Student: The target is a FAS1 domain-containing protein from Neoptera.

Target sequence: MFPLPVGDIVQTLQSDRERKFTTFLRLIFGAGMAETLQGSKTFTLFAPTERAFSTMSATDVAKLVEDKRAAREMVLRHLLAGTLYTAGMRYYQIRNSMLDEKILTFSKQGGKVKVNNVPISTQNIPSTNGVIHVIESLL

Starting minibinder: SPQEEEDLIEFAEQFLEIFRKRAEKKGEEAGLEAFEKYMEEYLPNLSEDFRERIKSLAKEFMQ

Modelled complex:
């Protein structure tokens, strides 16, 4: 079955019926990056769920969302330029994130795909301008 | 598997290039320590043989 894209990356995150991406969406908008992620460039997003933020208090999350620079860095380190489906990942691979000097290290072992040793819980969610991989811990 | 080993060798080349640049900025001892810590943190399941091969190449490259 070929899943059909809901829309761009932001629309796809917003369409989640379980609202797993509420905090990361707040970060995208707080960072001033919503228009970038809805534009003509393509991206790969490693989207952290609410569980990924469970180690932070509500106060700390609010501070992060309101600090535009910090929110922007959090969003950028979860992004790659271009589209990377897991079928295109090598068994061991390095890519630069969109945050300067932050690298992402991929591995495939025993049927598990990981980024910086964080398992991808749901892989290859398509969007009109890229692909989303879901993670349960921050990168 | 032959593909997995080939991918690991190519990965080692990418990794060493990145840590060479860090060693130039922060000194060779700091670069090697960062390299070993990074590998332990993000690739903890590498075989000891591959781990030692990559470490040996890193030491040689940073000299």
């Amino acid at each position: 079955m070929f899943p059909l894209p809901v829309g761009d990356i932001v629309q796809t995150l917003q369409s989640d019926r379980e609202r797993k991406f509420t905090t990361f969406l707040r970060l995208i908008f707080g960072a001033g990056m919503a228009e970038t992620l809805q534009g003509s460039k393509t991206f790969t997003l490693f989207a952290p769920t609410e569980r990924a933020f469970s180690t932070m208090s509500a106060t700390d999350v609010a501070k992060l969302v309101e600090d535009k620079r910090a929110a922007r860095e959090m969003v950028l380190r979860h992004l790659l330029a271009g589209t990377l489906y897991t079928a295109g990942m090598r068994y061991y691979q390095i890519r630069n994130s969109m945050l300067d000097e932050k690298i992402l290290t991929f591995s495939k072992q025993g049927g598990k795909v990981k980024v910086n040793n964080v398992p991808i819980s749901t892989q290859n969610i398509p969007s009109t301008n890229g692909v989303i991989h879901v993670i349960e811990s921050l990168l | 598997s032959p593909q997995e080993e080939e991918d690991l060798i190519e990965f080692a080349e990418q990794f060493l290039e990145i840590f060479r640049k860090r060693a130039e900025k922060k000194g060779e001892e700091a670069g090697l320590e960062a390299f070993e810590k990074y590998m332990e943190e993000y690739l903890p399941n590498l075989s000891e043989d591959f781990r030692e091969r990559i470490k040996s190449l890193a030491k040689e490259f940073m000299q």

Every structure and binding outcome here comes from computation, not measurement.

Would the L8Y/I18M variant be a stronger or a weaker candidate for binding?

Tutor: Weaker, the prediction says. In the binder's first helix, L8 rests against target Y92, and I18 against target I94 and I103. The variant has no reliable placement. A bulkier tyrosine or more flexible methionine may fit these hydrophobic spots poorly. The starting design remains the reference.

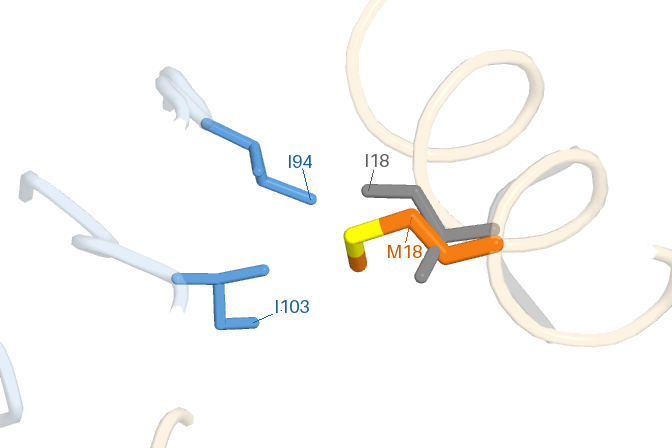
I18M beside target I94 and I103, with the old side chain gray, the new one orange and target residues blue. In every panel, a dashed line is a polar contact in that particular model; some don't hold up in repeat predictions, and the text doesn't count them.

Student: Would E10P/L43K hurt how this binder sticks?

Tutor: Yes, it's predicted to hurt. Binder E10 forms a salt bridge with target R90, while loop residue L43 lies against target Y92 and T105. The variant's position is uncertain, but proline removes that charge and can distort the helix, and lysine brings charge to a hydrophobic contact. Neither is kept.

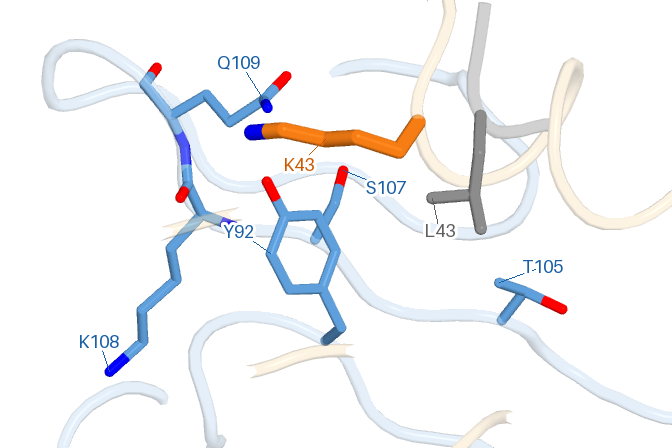
L43K, overlaid on the reference pose, near target Y92, T105 and S107.

Student: Describe how F11Y/Q14A binds compared with the reference.

Tutor: It's predicted to bind more tightly, and becomes the reference. Y11 keeps phenylalanine's contacts with target Y92, Q93, I94 and T105. A14 only grazes target I94, giving up glutamine's hydrogen bond to its backbone. Binder F15 gains target I103, while binder Y38 loses target I103 and T105. These contacts don't readily explain the gain.

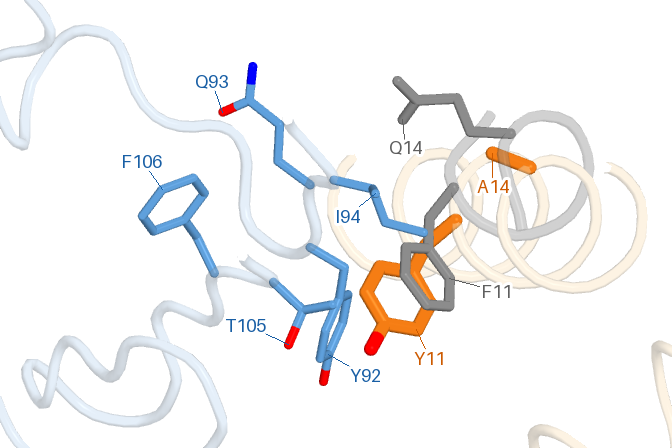
F11Y/Q14A with target Y92, Q93, I94 and T105.

Student: Is P2T/Y11F a stronger or a weaker candidate?

Tutor: Stronger, by the prediction, so both carry forward. Position 2 has no lasting target contact either way, and F11 touches the same residues as Y11. Elsewhere, binder Y38 regains its hydrogen bond to target T105, Y42 meets target N116, and L43 meets target Y92. The second helix and following loop may sit better, though neither mutation can take the credit alone.

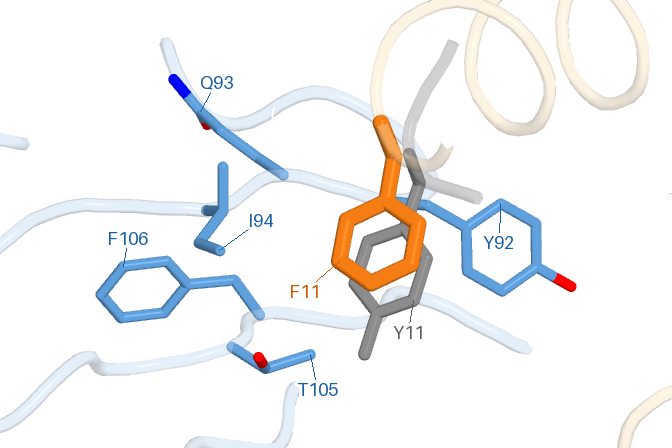
Y11F among target Y92, Q93, I94 and T105.

Student: Would E4R/L46E hurt binding?

Tutor: Yes, it's predicted to hurt badly, so the reference stands. Binder E4 lies against target Y91. R4 keeps that contact and adds hydrogen bonds to target Y92 and the backbone of K108. In the binder's loop, E46 touches target Y92 as leucine did and also hydrogen-bonds to it, but binder Y38 loses its bond to target T105. Perhaps the new bonds don't repay the cost of taking charged groups out of water.

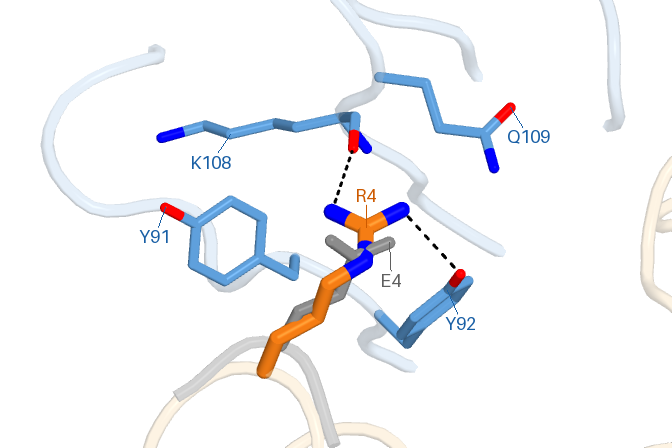
E4R near target Y91, Y92 and K108.

Student: How does F11W/A14T compare with the reference?

Tutor: It's expected to bind more tightly, and takes over as the reference. W11 retains phenylalanine's contacts and adds a hydrogen bond to target T105, presumably through its ring NH. T14 settles against target I94, which alanine hardly reached. Both plausibly fill the interface better, but their contributions can't be separated.

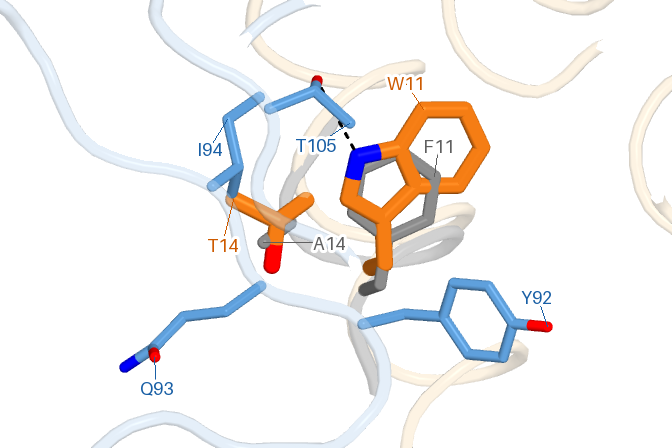
F11W/A14T against target Y92, Q93, I94 and T105.

Student: Would E10W/F50Q make a stronger or a weaker candidate?

Tutor: Much weaker, the prediction suggests, with no dependable binding arrangement. Tryptophan cannot replace binder E10's salt bridge to target R90. F50, in the binder's third helix, only brushes target Y92, but a polar glutamine there might loosen the binder's own core. Both are dropped.

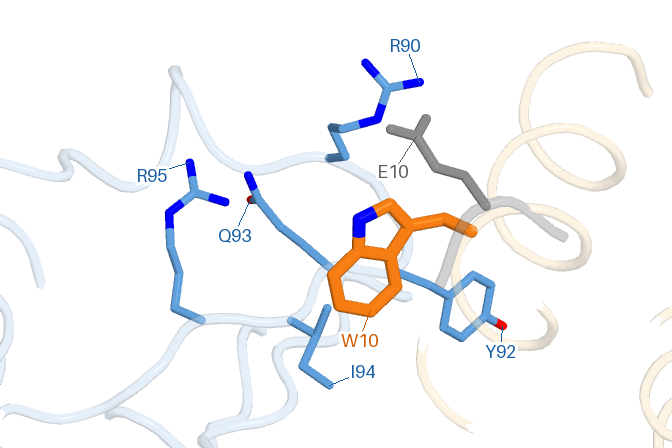
E10W, overlaid on the reference pose, near target R90 and Y92.

Student: Would L8P/E41F hurt?

Tutor: Yes, severely in the prediction, and the pair is discarded. Binder L8 touches target Y92, while E41 in the second helix scarcely reaches target N117. The variant can't be placed with confidence. Proline could disrupt the first helix, and phenylalanine may be a poor neighbour for a polar target loop.

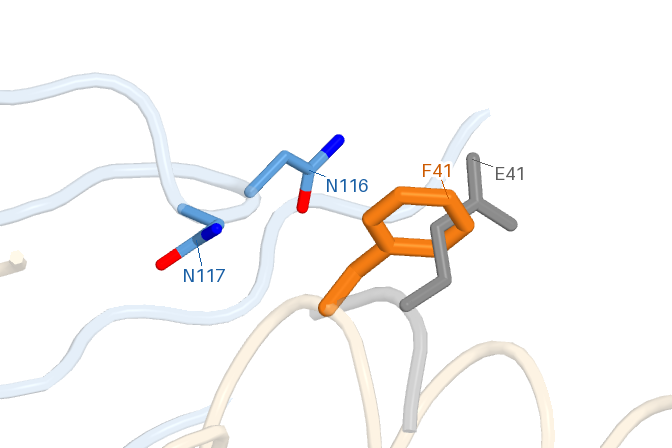
E41F, overlaid on the reference pose, beside target N116 and N117.

Student: Describe binding with E4D.

Tutor: It's predicted to be far weaker than the reference, which stays. Binder E4's contact with target Y91 gives way to an unresolved pose. Aspartate keeps the charge but is one methylene shorter, so charge alone isn't enough. Glutamate's reach, or its greater preference for helices, may matter.

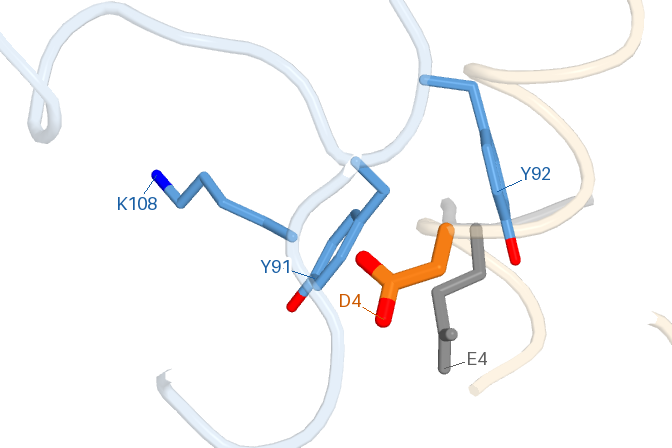
E4D, overlaid on the reference pose, near target Y91, Y92 and K108.

Student: Is D7P stronger or weaker?

Tutor: Far weaker, as modelled, and it isn't kept. Binder D7 touches target R90, Y91 and Y92, with a salt bridge to R90 and a hydrogen bond to the backbone of Y91. Proline's side chain can form neither bond and may bend the helix. No convincing complex emerges.

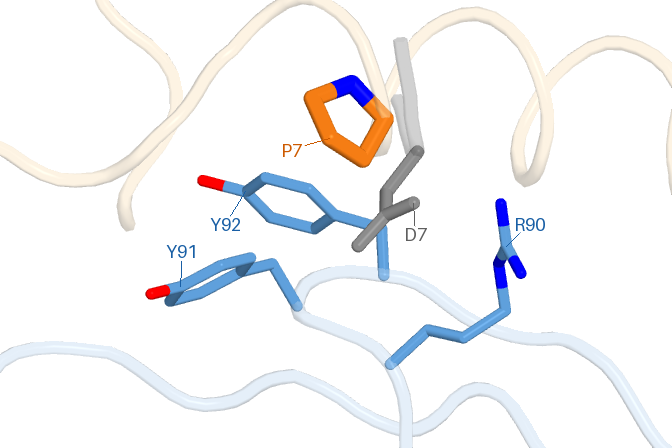
D7P, overlaid on the reference pose, beside target R90, Y91 and Y92.

Student: Would D7I/L43F hurt binding?

Tutor: Yes, it's predicted to hurt greatly, leaving the placement unclear and the reference unchanged. Isoleucine tolerates a helix better than proline, but likewise lacks D7's polar links to target R90 and Y91. Phenylalanine might also crowd the space that binder L43 fills beside target Y92 and T105.

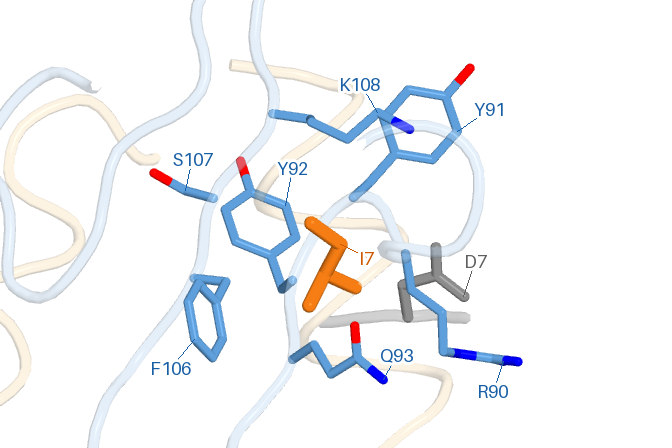
D7I, overlaid on the reference pose, with nearby target residues including R90, Y91 and Y92.

Student: How does L8N/I18E bind relative to the reference?

Tutor: Far more weakly, by prediction, so it is set aside. Binder L8 leans on target Y92, and I18 now lightly touches target I94 and I103. There is no trustworthy pose for the variant, but both mutations put polar groups against largely nonpolar side chains, which probably suits neither site.

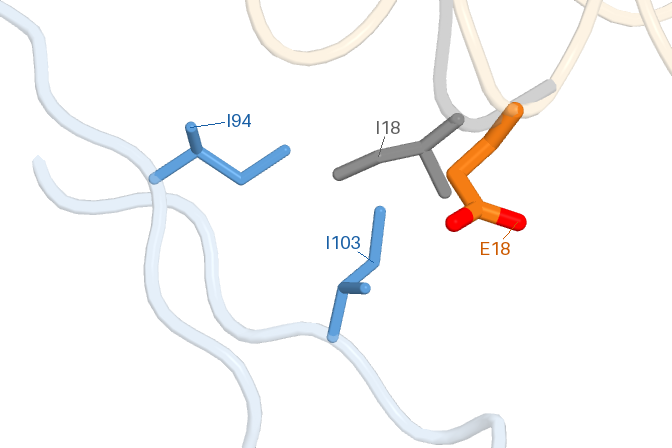
I18E, overlaid on the reference pose, near target I94 and I103.

Student: Would E41L/L46M be a stronger or a weaker candidate?

Tutor: Much weaker in the prediction, and neither carries forward. Binder E41 is only marginally in contact with target N117, and L46 lies against target Y92. The variant finds no definite position. Methionine is a mild replacement for leucine, so the old contacts don't explain a loss this large.

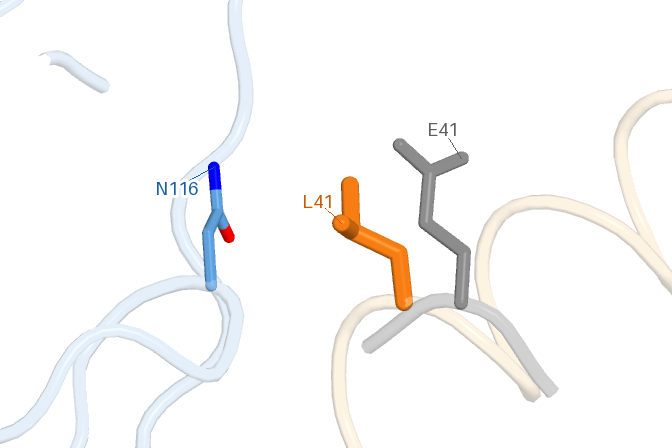
E41L, overlaid on the reference pose, beside target N116.

Student: Would E4T/F15L hurt?

Tutor: Yes, it's predicted to hurt a lot, and the reference holds. Binder E4 meets target Y91, and F15 meets target I94 and I103, but the variant's docking is uncertain. Threonine, like aspartate, is shorter than glutamate, and leucine is smaller than phenylalanine. This step alone can't say which matters.

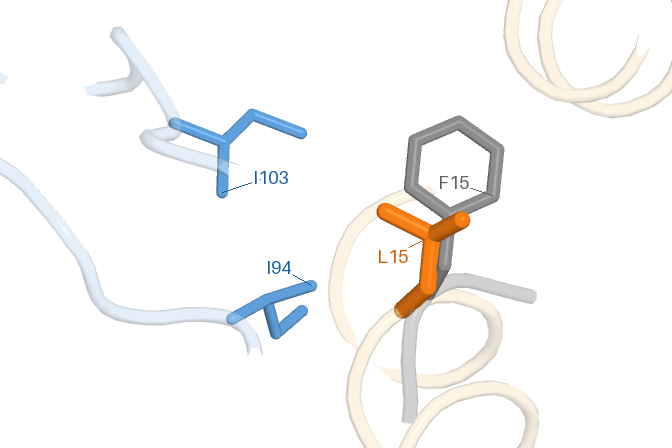
F15L near target I94 and I103.

Student: Describe how F15L alone binds.

Tutor: It's predicted to bind more tightly, and becomes the reference. L15 keeps the contact with target I94 and gives up I103. A lost contact doesn't explain the gain, though leucine may fit more easily. The comparison does point to E4T as the cause of the previous loss.

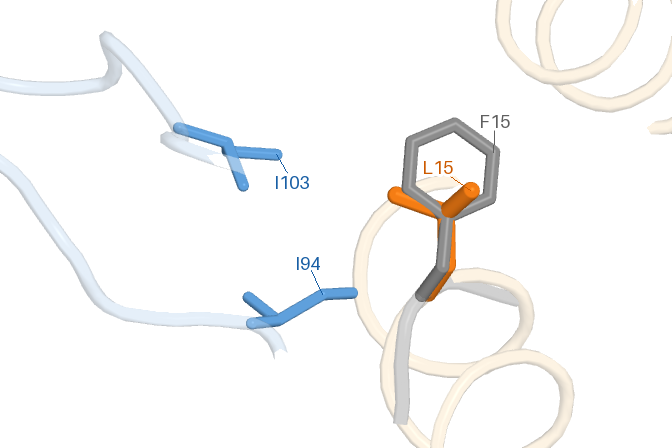
F15L beside target I94 and I103.

Student: On this reference, is E4R/L46E stronger or weaker?

Tutor: Far weaker again, as computed, and it isn't kept. R4 extends glutamate's contact with target Y91 by hydrogen-bonding to target Y92 and the K108 backbone. E46 trades leucine's packing against target Y92 for a hydrogen bond, and binder L43 loses target T105. The added polar bonds seemingly can't make up for poorer hydrophobic packing.

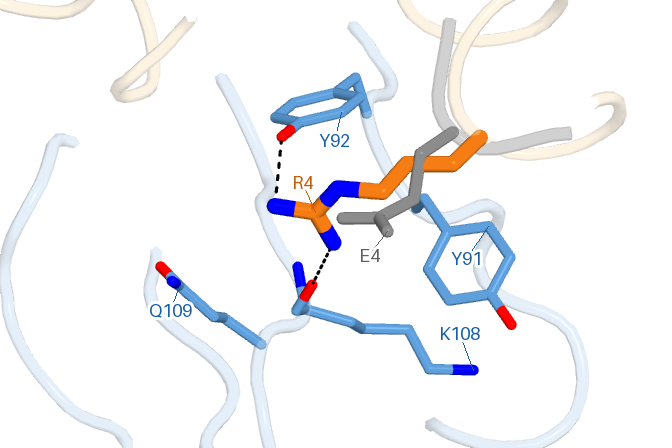
E4R with target Y91, Y92 and K108.

Student: Which design is best overall?

Tutor: The one carrying P2T/F11W/Q14T/F15L. It has a confidently modelled interface and is predicted to bind far better than the start.

Final sequence: STQEEEDLIEWAETLLEIFRKRAEKKGEEAGLEAFEKYMEEYLPNLSEDFRERIKSLAKEFMQ

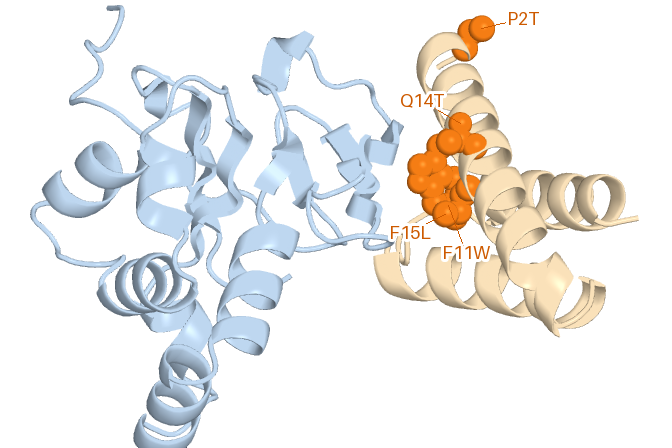
The final complex, with the target pale blue, the binder pale orange and side chains that differ from the start as orange spheres.

Student: What does this target want from a binder?

Tutor: The predictions favor a helix laid across the target's Y92, I94, I103 and T105 strand surface. Binder position 11 suits an aromatic, with tryptophan also hydrogen-bonding to target T105. The best design surrounds it with moderately sized side chains: T14 and L15 on target I94, I18 on target I103, and L8, L43 and L46 on target Y92.

At the edge, the predictions favor keeping binder D7 and E10 paired with target R90, and glutamate at position 4 against target Y91. Binder R22 and Y38 add hydrogen bonds to the target's E101 backbone and T105, though neither was varied.

The predictions disfavor proline within the first helix, shortening E4 and removing the acids facing target R90. Polar or charged replacements for the binder's hydrophobic contacts also fare poorly, even when they add hydrogen bonds, although that evidence comes from paired mutations.